Editing a minibinder against RecX

The target is the regulatory protein RecX from Aliagarivorans.

Target sequence: MTTPKAAVSAAMQLLSRRNYSEQQLFQKLLTKDFSDEQAQLACDYAIENGWLNDRIYAEQLVRSQFSKAYGPKRASMYLQSKGIAANLASEIVAEPDWDWYAALEKAFHRKYTASDLKNWQQRSKVSAYLYRRGFASDLINILYQEVTSEDGE

Starting binder sequence: SLKDEIRAVMKRVREALKEFGYPVDEPKTDAAFERQVEAAAKGGDAELRQLLALFQGLIALLEEENR

All structures here are computer models, and every effect on binding is predicted from them rather than measured.

Design 1 makes two edits in the binder's third helix, Gln50Trp and Leu54Ser. Gln50 hydrogen-bonds to target Asn19 and the backbone of Trp51 and lies against Trp51 and Ile56, while Leu54 rests on target Leu15 and Trp51. The pair is predicted to destabilize the complex severely. The variant cannot be placed reliably on the target, so its contacts are unknown. Lost hydrogen bonds, added bulk and lost hydrophobic cover could each contribute. The starting sequence remains the running best.

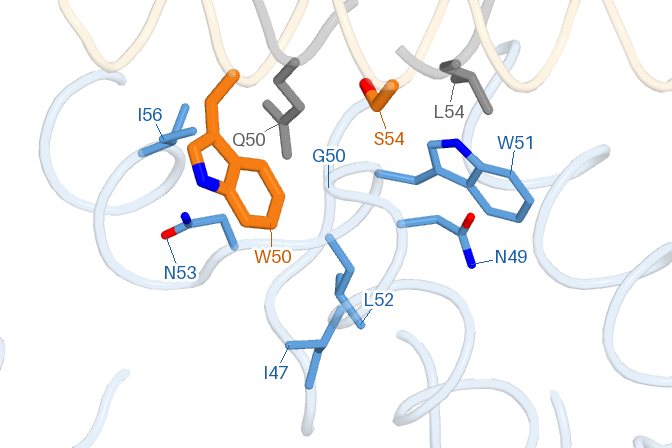
Gln50Trp and Leu54Ser laid onto the earlier pose near target Trp51 and Ile56, with old side chains gray, new ones orange and target residues blue. Throughout, dashed lines are the polar contacts of just the one model drawn; the text goes by what most predictions agree on, which may be fewer bonds.

Design 2 combines Glu5Asp and Glu63Lys. Glu5, in the first helix, touches target Gln13 and Ser16; Glu63, in the third, has no lasting contact. The change is computed to be favorable. Asp5 still touches Gln13 and forms a salt bridge with target Arg17. The shorter side chain may position its carboxylate better, though its effect cannot be separated from that of Lys63. Both edits enter the running best.

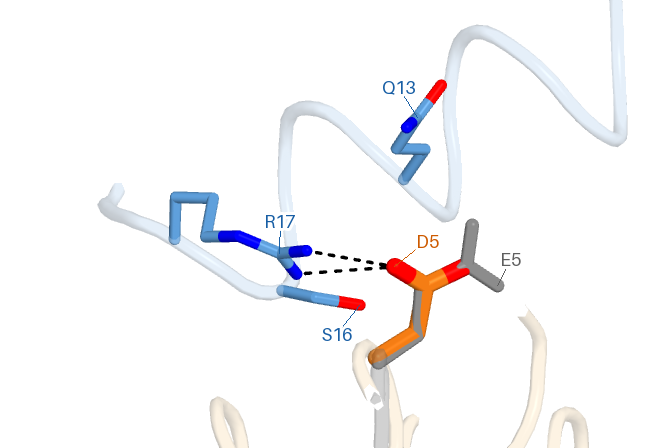
Glu5Asp with target Gln13, Ser16 and Arg17.

Design 3 is Arg12Phe, in the first helix. Arg12 hydrogen-bonds to the backbone of target Leu15 and lies along Arg17, Arg18 and Asn19. This design is expected to be a much weaker binder and is dropped. Phe12 touches only Arg17. Binder Ala8 and Leu61 lose contact with target Ser16 and Met12, respectively, although binder Glu47 gains a salt bridge to target Arg63. A phenyl ring cannot replace arginine's hydrogen bond, which probably helps seat the helix.

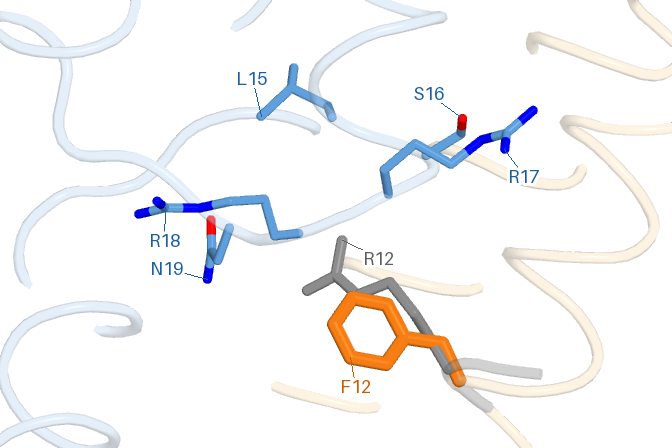
Arg12Phe beside the target stretch from Leu15 to Asn19.

Design 4 pairs Asp5Tyr with Arg12Glu. Asp5 meets target Gln13 and Arg17, and Arg12 bonds to the target's Leu15 backbone. The edits are predicted to be harmful and are not kept. Neither new residue holds a contact. The binder shifts, so that its Ala8 and Val9 leave target Ser16 and its Gln36 meets target Ser16, Arg17 and Arg18. Removing the salt bridge and hydrogen bond together plausibly releases the first helix.

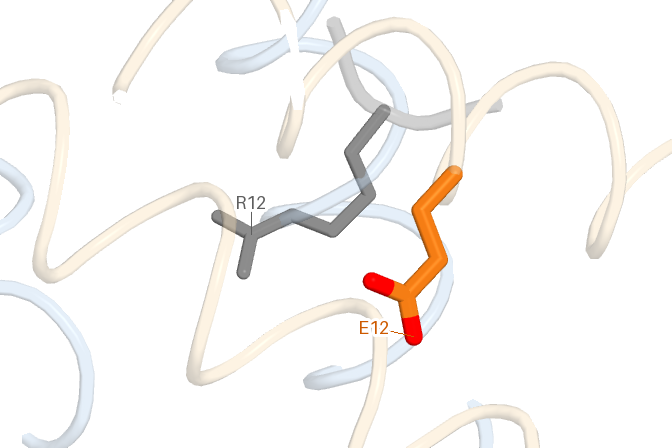
Arg12Glu, with the old binder laid onto the new pose and no target residue near enough to draw.

Design 5 is Phe20Asp, replacing a first-helix ring that leans on target Arg63. Predicted binding is about the same, and the running best stands. Asp20 finds no steady partner, binder Glu19 loses its salt bridge to Arg63, and binder Arg12 loses touch with target Asn19. These contacts appear dispensable here, and placing an acid near an arginine does not guarantee a salt bridge.

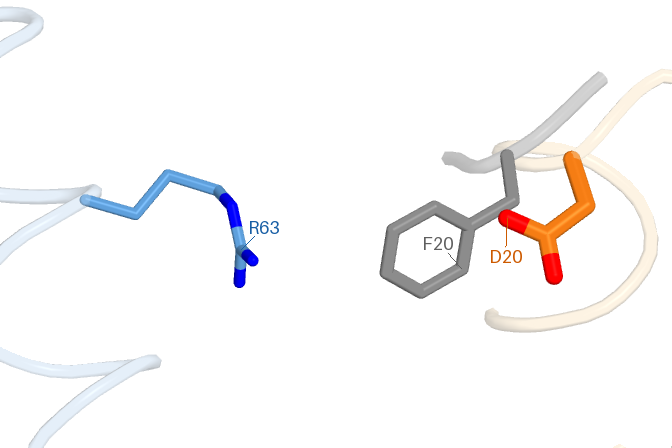
Phe20Asp with target Arg63.

Design 6 is Met10Lys, at a first-helix position with no regular target contact. The edit is predicted to stabilize the complex and is carried forward. Lys10 makes no steady contact either, but binder Glu47 gains a salt bridge to target Arg63. Any benefit is presumably indirect, since the contacts do not show how one change leads to the other.

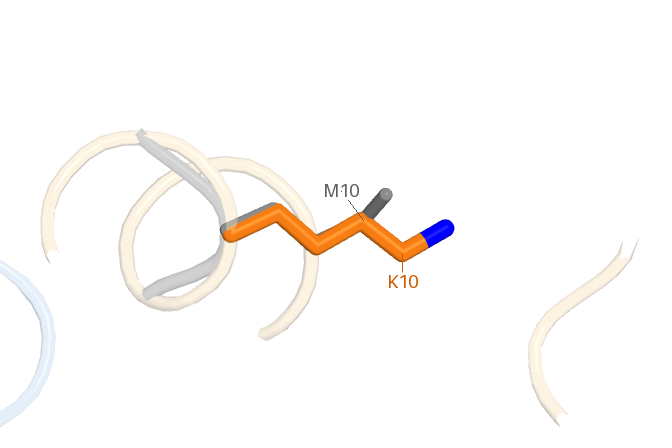
Met10Lys, with no target residue close enough to show.

Design 7 brings together Asp5Thr and Gln50Arg. Asp5 touches target Gln13 and Ser16 and pairs with Arg17; Gln50 hydrogen-bonds to target Asn19 and the Trp51 backbone. The combination is computed to be strongly unfavorable and is discarded. Thr5 retains only Gln13, while Arg50 keeps its contacts with target Trp51 and Ile56 but loses the bond to Asn19. Binder Ala8, Arg12 and Glu19 also lose contacts. Either edit may be responsible, and the pair makes the binder more positive opposite an arginine-rich surface.

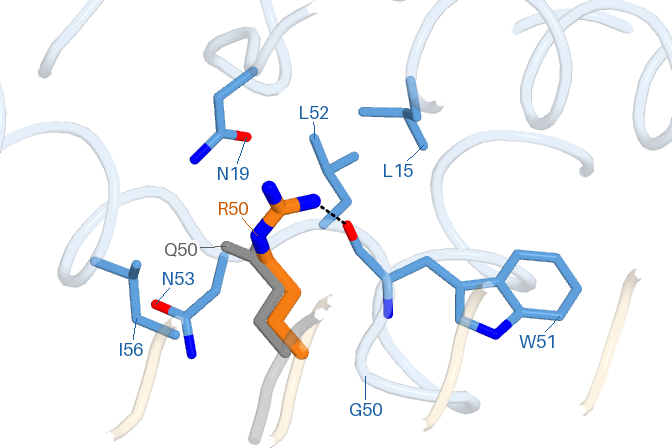
Gln50Arg among target Asn19, Trp51 and Ile56.

Design 8 contains Glu19Lys in the first helix and Glu47Ile in the third. Both glutamates form salt bridges with target Arg63, and Glu47 also hydrogen-bonds to target Gln60. The edits are predicted to be harmless, but offer no gain and are not adopted. Lys19 only grazes Arg63, and Ile47 settles against target Ile56. Either the salt bridges contribute little or the hydrophobic contact offsets their loss.

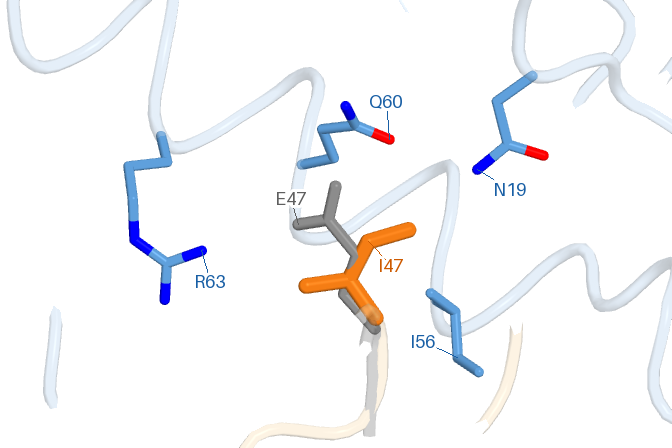
Glu47Ile with target Asn19, Ile56, Gln60 and Arg63.

Design 9 makes Asp30Asn in the second helix and Asp45Asn in a loop. Neither aspartate has a stable partner on the target. The result is expected to be a stronger binder and becomes the running best. The asparagines also lack steady contacts, while binder Arg12 adds a hydrogen bond to the backbone of target Arg18. Removing the charges may subtly adjust the binder, but the contacts at the edited sites offer no explanation.

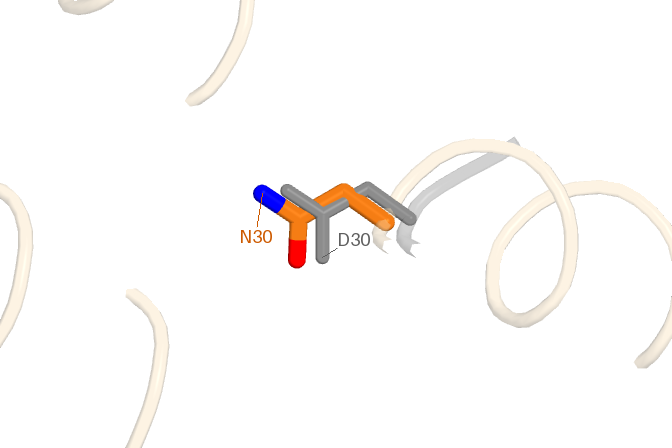
Asp30Asn, with no target residue within drawing range.

Design 10 is Ala46Ile, in the third helix, where the alanine methyl sits against target Ile56. A large destabilization of the complex is predicted, so Ala46 stays. Ile46 hardly reaches Ile56, and the binder moves: its Asp5 loses target Gln13 and Arg17, its Ala8 loses Ser16, and its Leu61 picks up target Ser9. Isoleucine is probably too large for this close approach, and the disturbance extends to the other interface helix.

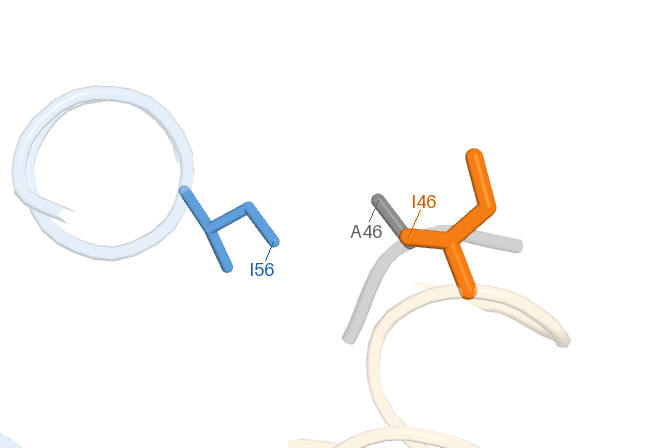
Ala46Ile with target Ile56.

Design 11 joins Ala53Leu and Leu61Met in the third helix. Ala53 makes a backbone hydrogen bond to target Trp51, and Leu61 contacts target Met12. The pair is computed to be neutral, leaving the running best unchanged. Leu53 keeps the bond and adds contact with target Gly50, while Met61 stays on Met12. This fits a backbone bond that needs no particular side chain and an exchange between similarly sized hydrophobic residues.

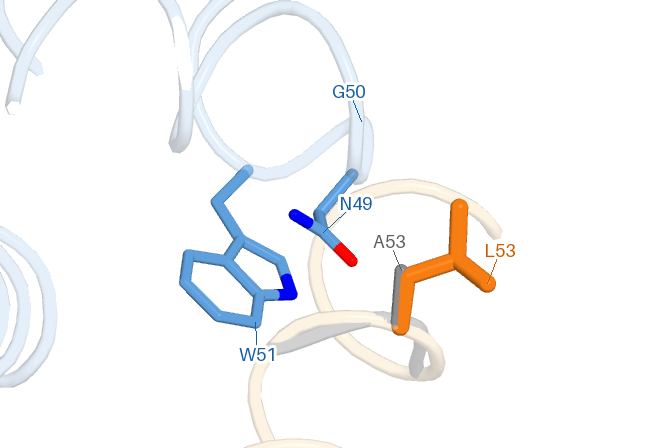
Ala53Leu beside target Asn49, Gly50 and Trp51.

Design 12 introduces Ala46Phe and Gly57Phe, both in the third helix. Ala46 rests on target Ile56, and Gly57 lightly brushes target Met12 and Trp51. Together they are predicted to be very harmful, and neither is retained. No dependable bound arrangement emerges. Large rings probably keep the helix from approaching the target, though the result with Ala46Ile suggests that position 46 alone could account for the loss.

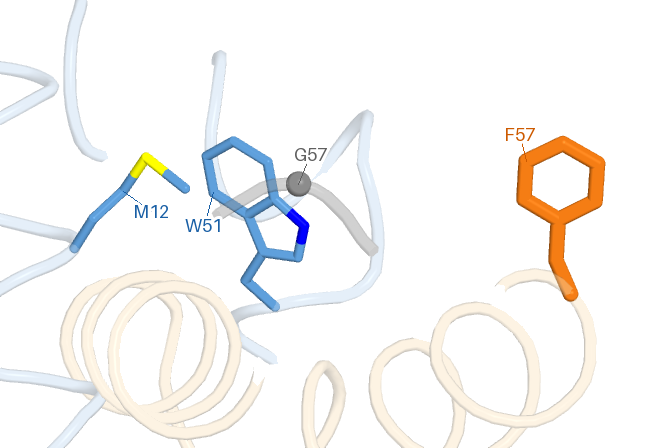
Gly57Phe laid onto the earlier pose, with target Met12 and Trp51.

Design 13 combines Arg12Leu and Glu19Asp. Arg12 now hydrogen-bonds to the backbones of target Leu15 and Arg18, and Glu19 pairs with target Arg63. A far weaker binder is expected, and the edits are set aside. Both new residues lack steady contacts. The binder repositions, giving up contacts from its Asp5 and Ala8, while its Tyr22 reaches target Ser16 and its Thr29 and Ala32 reach target Arg17. Loss of Arg12 is the likelier cause, given that Arg12Phe alone is predicted to be very costly.

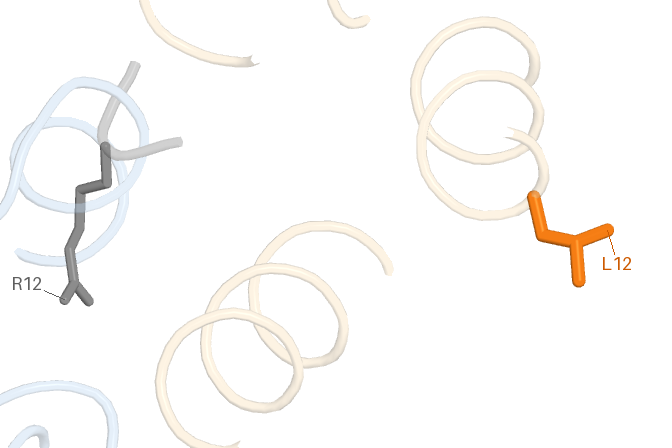
Arg12Leu, with the old binder overlaid on the new pose and no target residue close enough to draw.

Design 14 is Leu61Val, at a third-helix contact with target Met12. The computed stability of the complex is essentially unchanged, and Leu61 is retained. Val61 still reaches Met12, suggesting that a smaller aliphatic side chain is enough here.

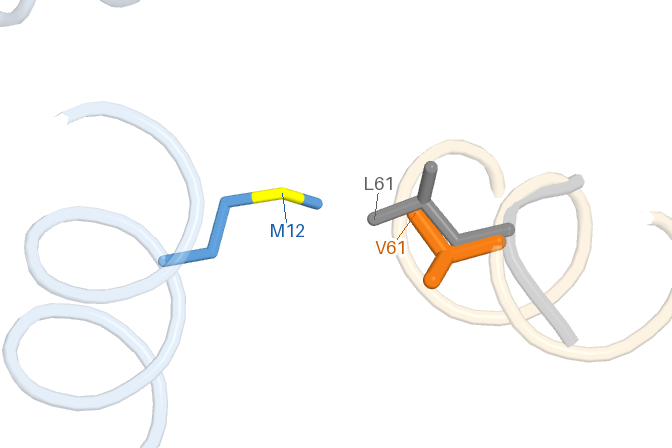
Leu61Val with target Met12.

Design 15 makes Leu54Trp and Leu58Arg, a turn apart on the third helix. Leu54 covers target Leu15 and Trp51, and Leu58 lies on target Met12. These edits are computed to be highly unfavorable and go no further. Trp54 touches target Leu15 and Asn19 but no longer Trp51, while Arg58 remains against Met12. The large ring may fit poorly, and a charged group may suit the nonpolar patch less well than leucine; their shares cannot be separated.

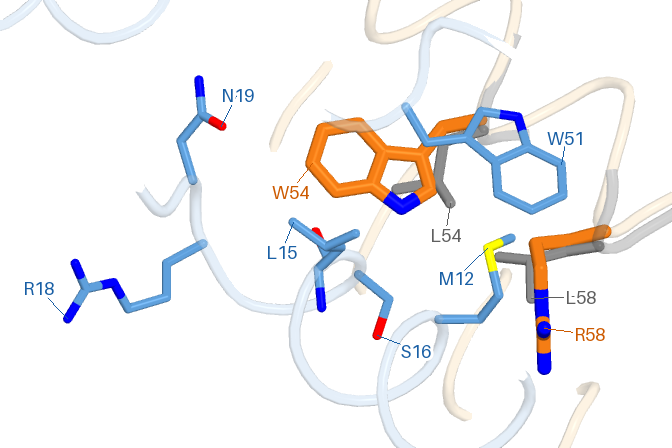
Leu54Trp and Leu58Arg with target Met12, Leu15, Asn19 and Trp51.

Design 16 pairs Glu19Gln with Leu61Trp. Glu19 forms a salt bridge with target Arg63, and Leu61 touches target Met12. The pair is predicted to destabilize the complex greatly and is dropped. Gln19 touches Arg63 without the charge pairing, and Trp61 spans target Met12 and Trp51. The pose changes: binder Leu51 and Leu58 gain contacts, but Asp5, Ala8 and Ala46 lose some, and binder Glu47 ends up near the like-charged target Glu59. Since methionine and valine are tolerated at position 61, tryptophan's bulk may be levering the binder out of place, although a role for Gln19 is not excluded.

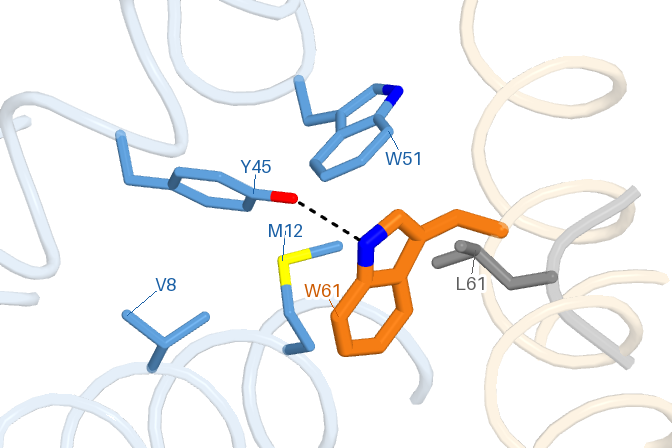
Leu61Trp with target Val8, Met12, Tyr45 and Trp51, the old binder laid onto the new pose.

Design 17 is Ala46Thr, at the third helix's contact with target Ile56. The edit is predicted to be harmless, with no advantage, and is not carried forward. Thr46 maintains the contact with Ile56. Threonine branches at the beta carbon just as isoleucine does, so the limit here seems to be overall size more than branching.

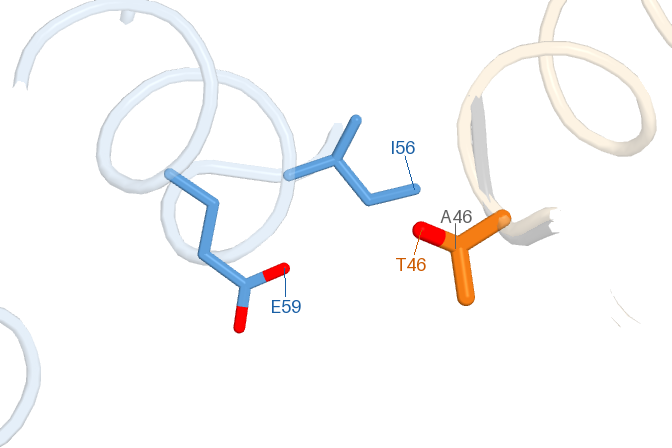
Ala46Thr with target Ile56 and Glu59.

The overall best is design 9, which carries Glu5Asp, Met10Lys, Asp30Asn, Asp45Asn and Glu63Lys. It is expected to be a much stronger binder than the starting sequence, and its interface is modelled with confidence.

Final binder sequence: SLKDDIRAVKKRVREALKEFGYPVDEPKTNAAFERQVEAAAKGGNAELRQLLALFQGLIALLKEENR

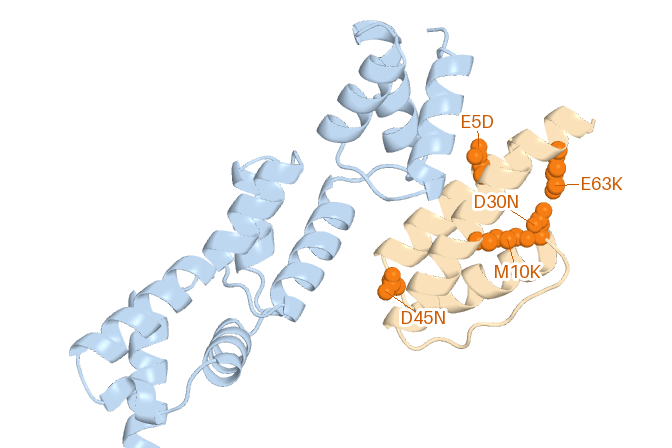
The whole final complex, with the target pale blue, the binder pale orange and the side chains that differ from the start as orange spheres.

The predictions favor a binder that meets RecX with its first and third helices. On the first, the clearest preference is arginine at position 12, hydrogen-bonded to the backbones of target Leu15 and Arg18. Small binder residues Ala8 and Val9 sit against target Ser16, and aspartate at position 5 pairs with target Arg17, although that position is only ever edited alongside another. The contacts of binder positions 19, 20 and 47 with target Arg63 appear more negotiable.

On the third helix, the predictions favor a small residue, alanine or threonine, at position 46 against target Ile56, and a moderate hydrophobic one, leucine, methionine or valine, at 61 against target Met12. Paired edits support keeping binder Gln50 for its hydrogen bonds to target Asn19 and Trp51, and binder Leu54 and Leu58 over the target's patch of Met12, Leu15 and Trp51. Position 53 bonds through its backbone and accepts alanine or leucine.

The changes to avoid, by these predictions, are replacing binder Arg12 and putting a large side chain at 46, and, less certainly, large aromatics at 50, 54, 57 or 61 and arginine at 50 or 58. The computed gains come from designs that preserve this interface, with one conservative edit within it and polar or charged replacements outside it.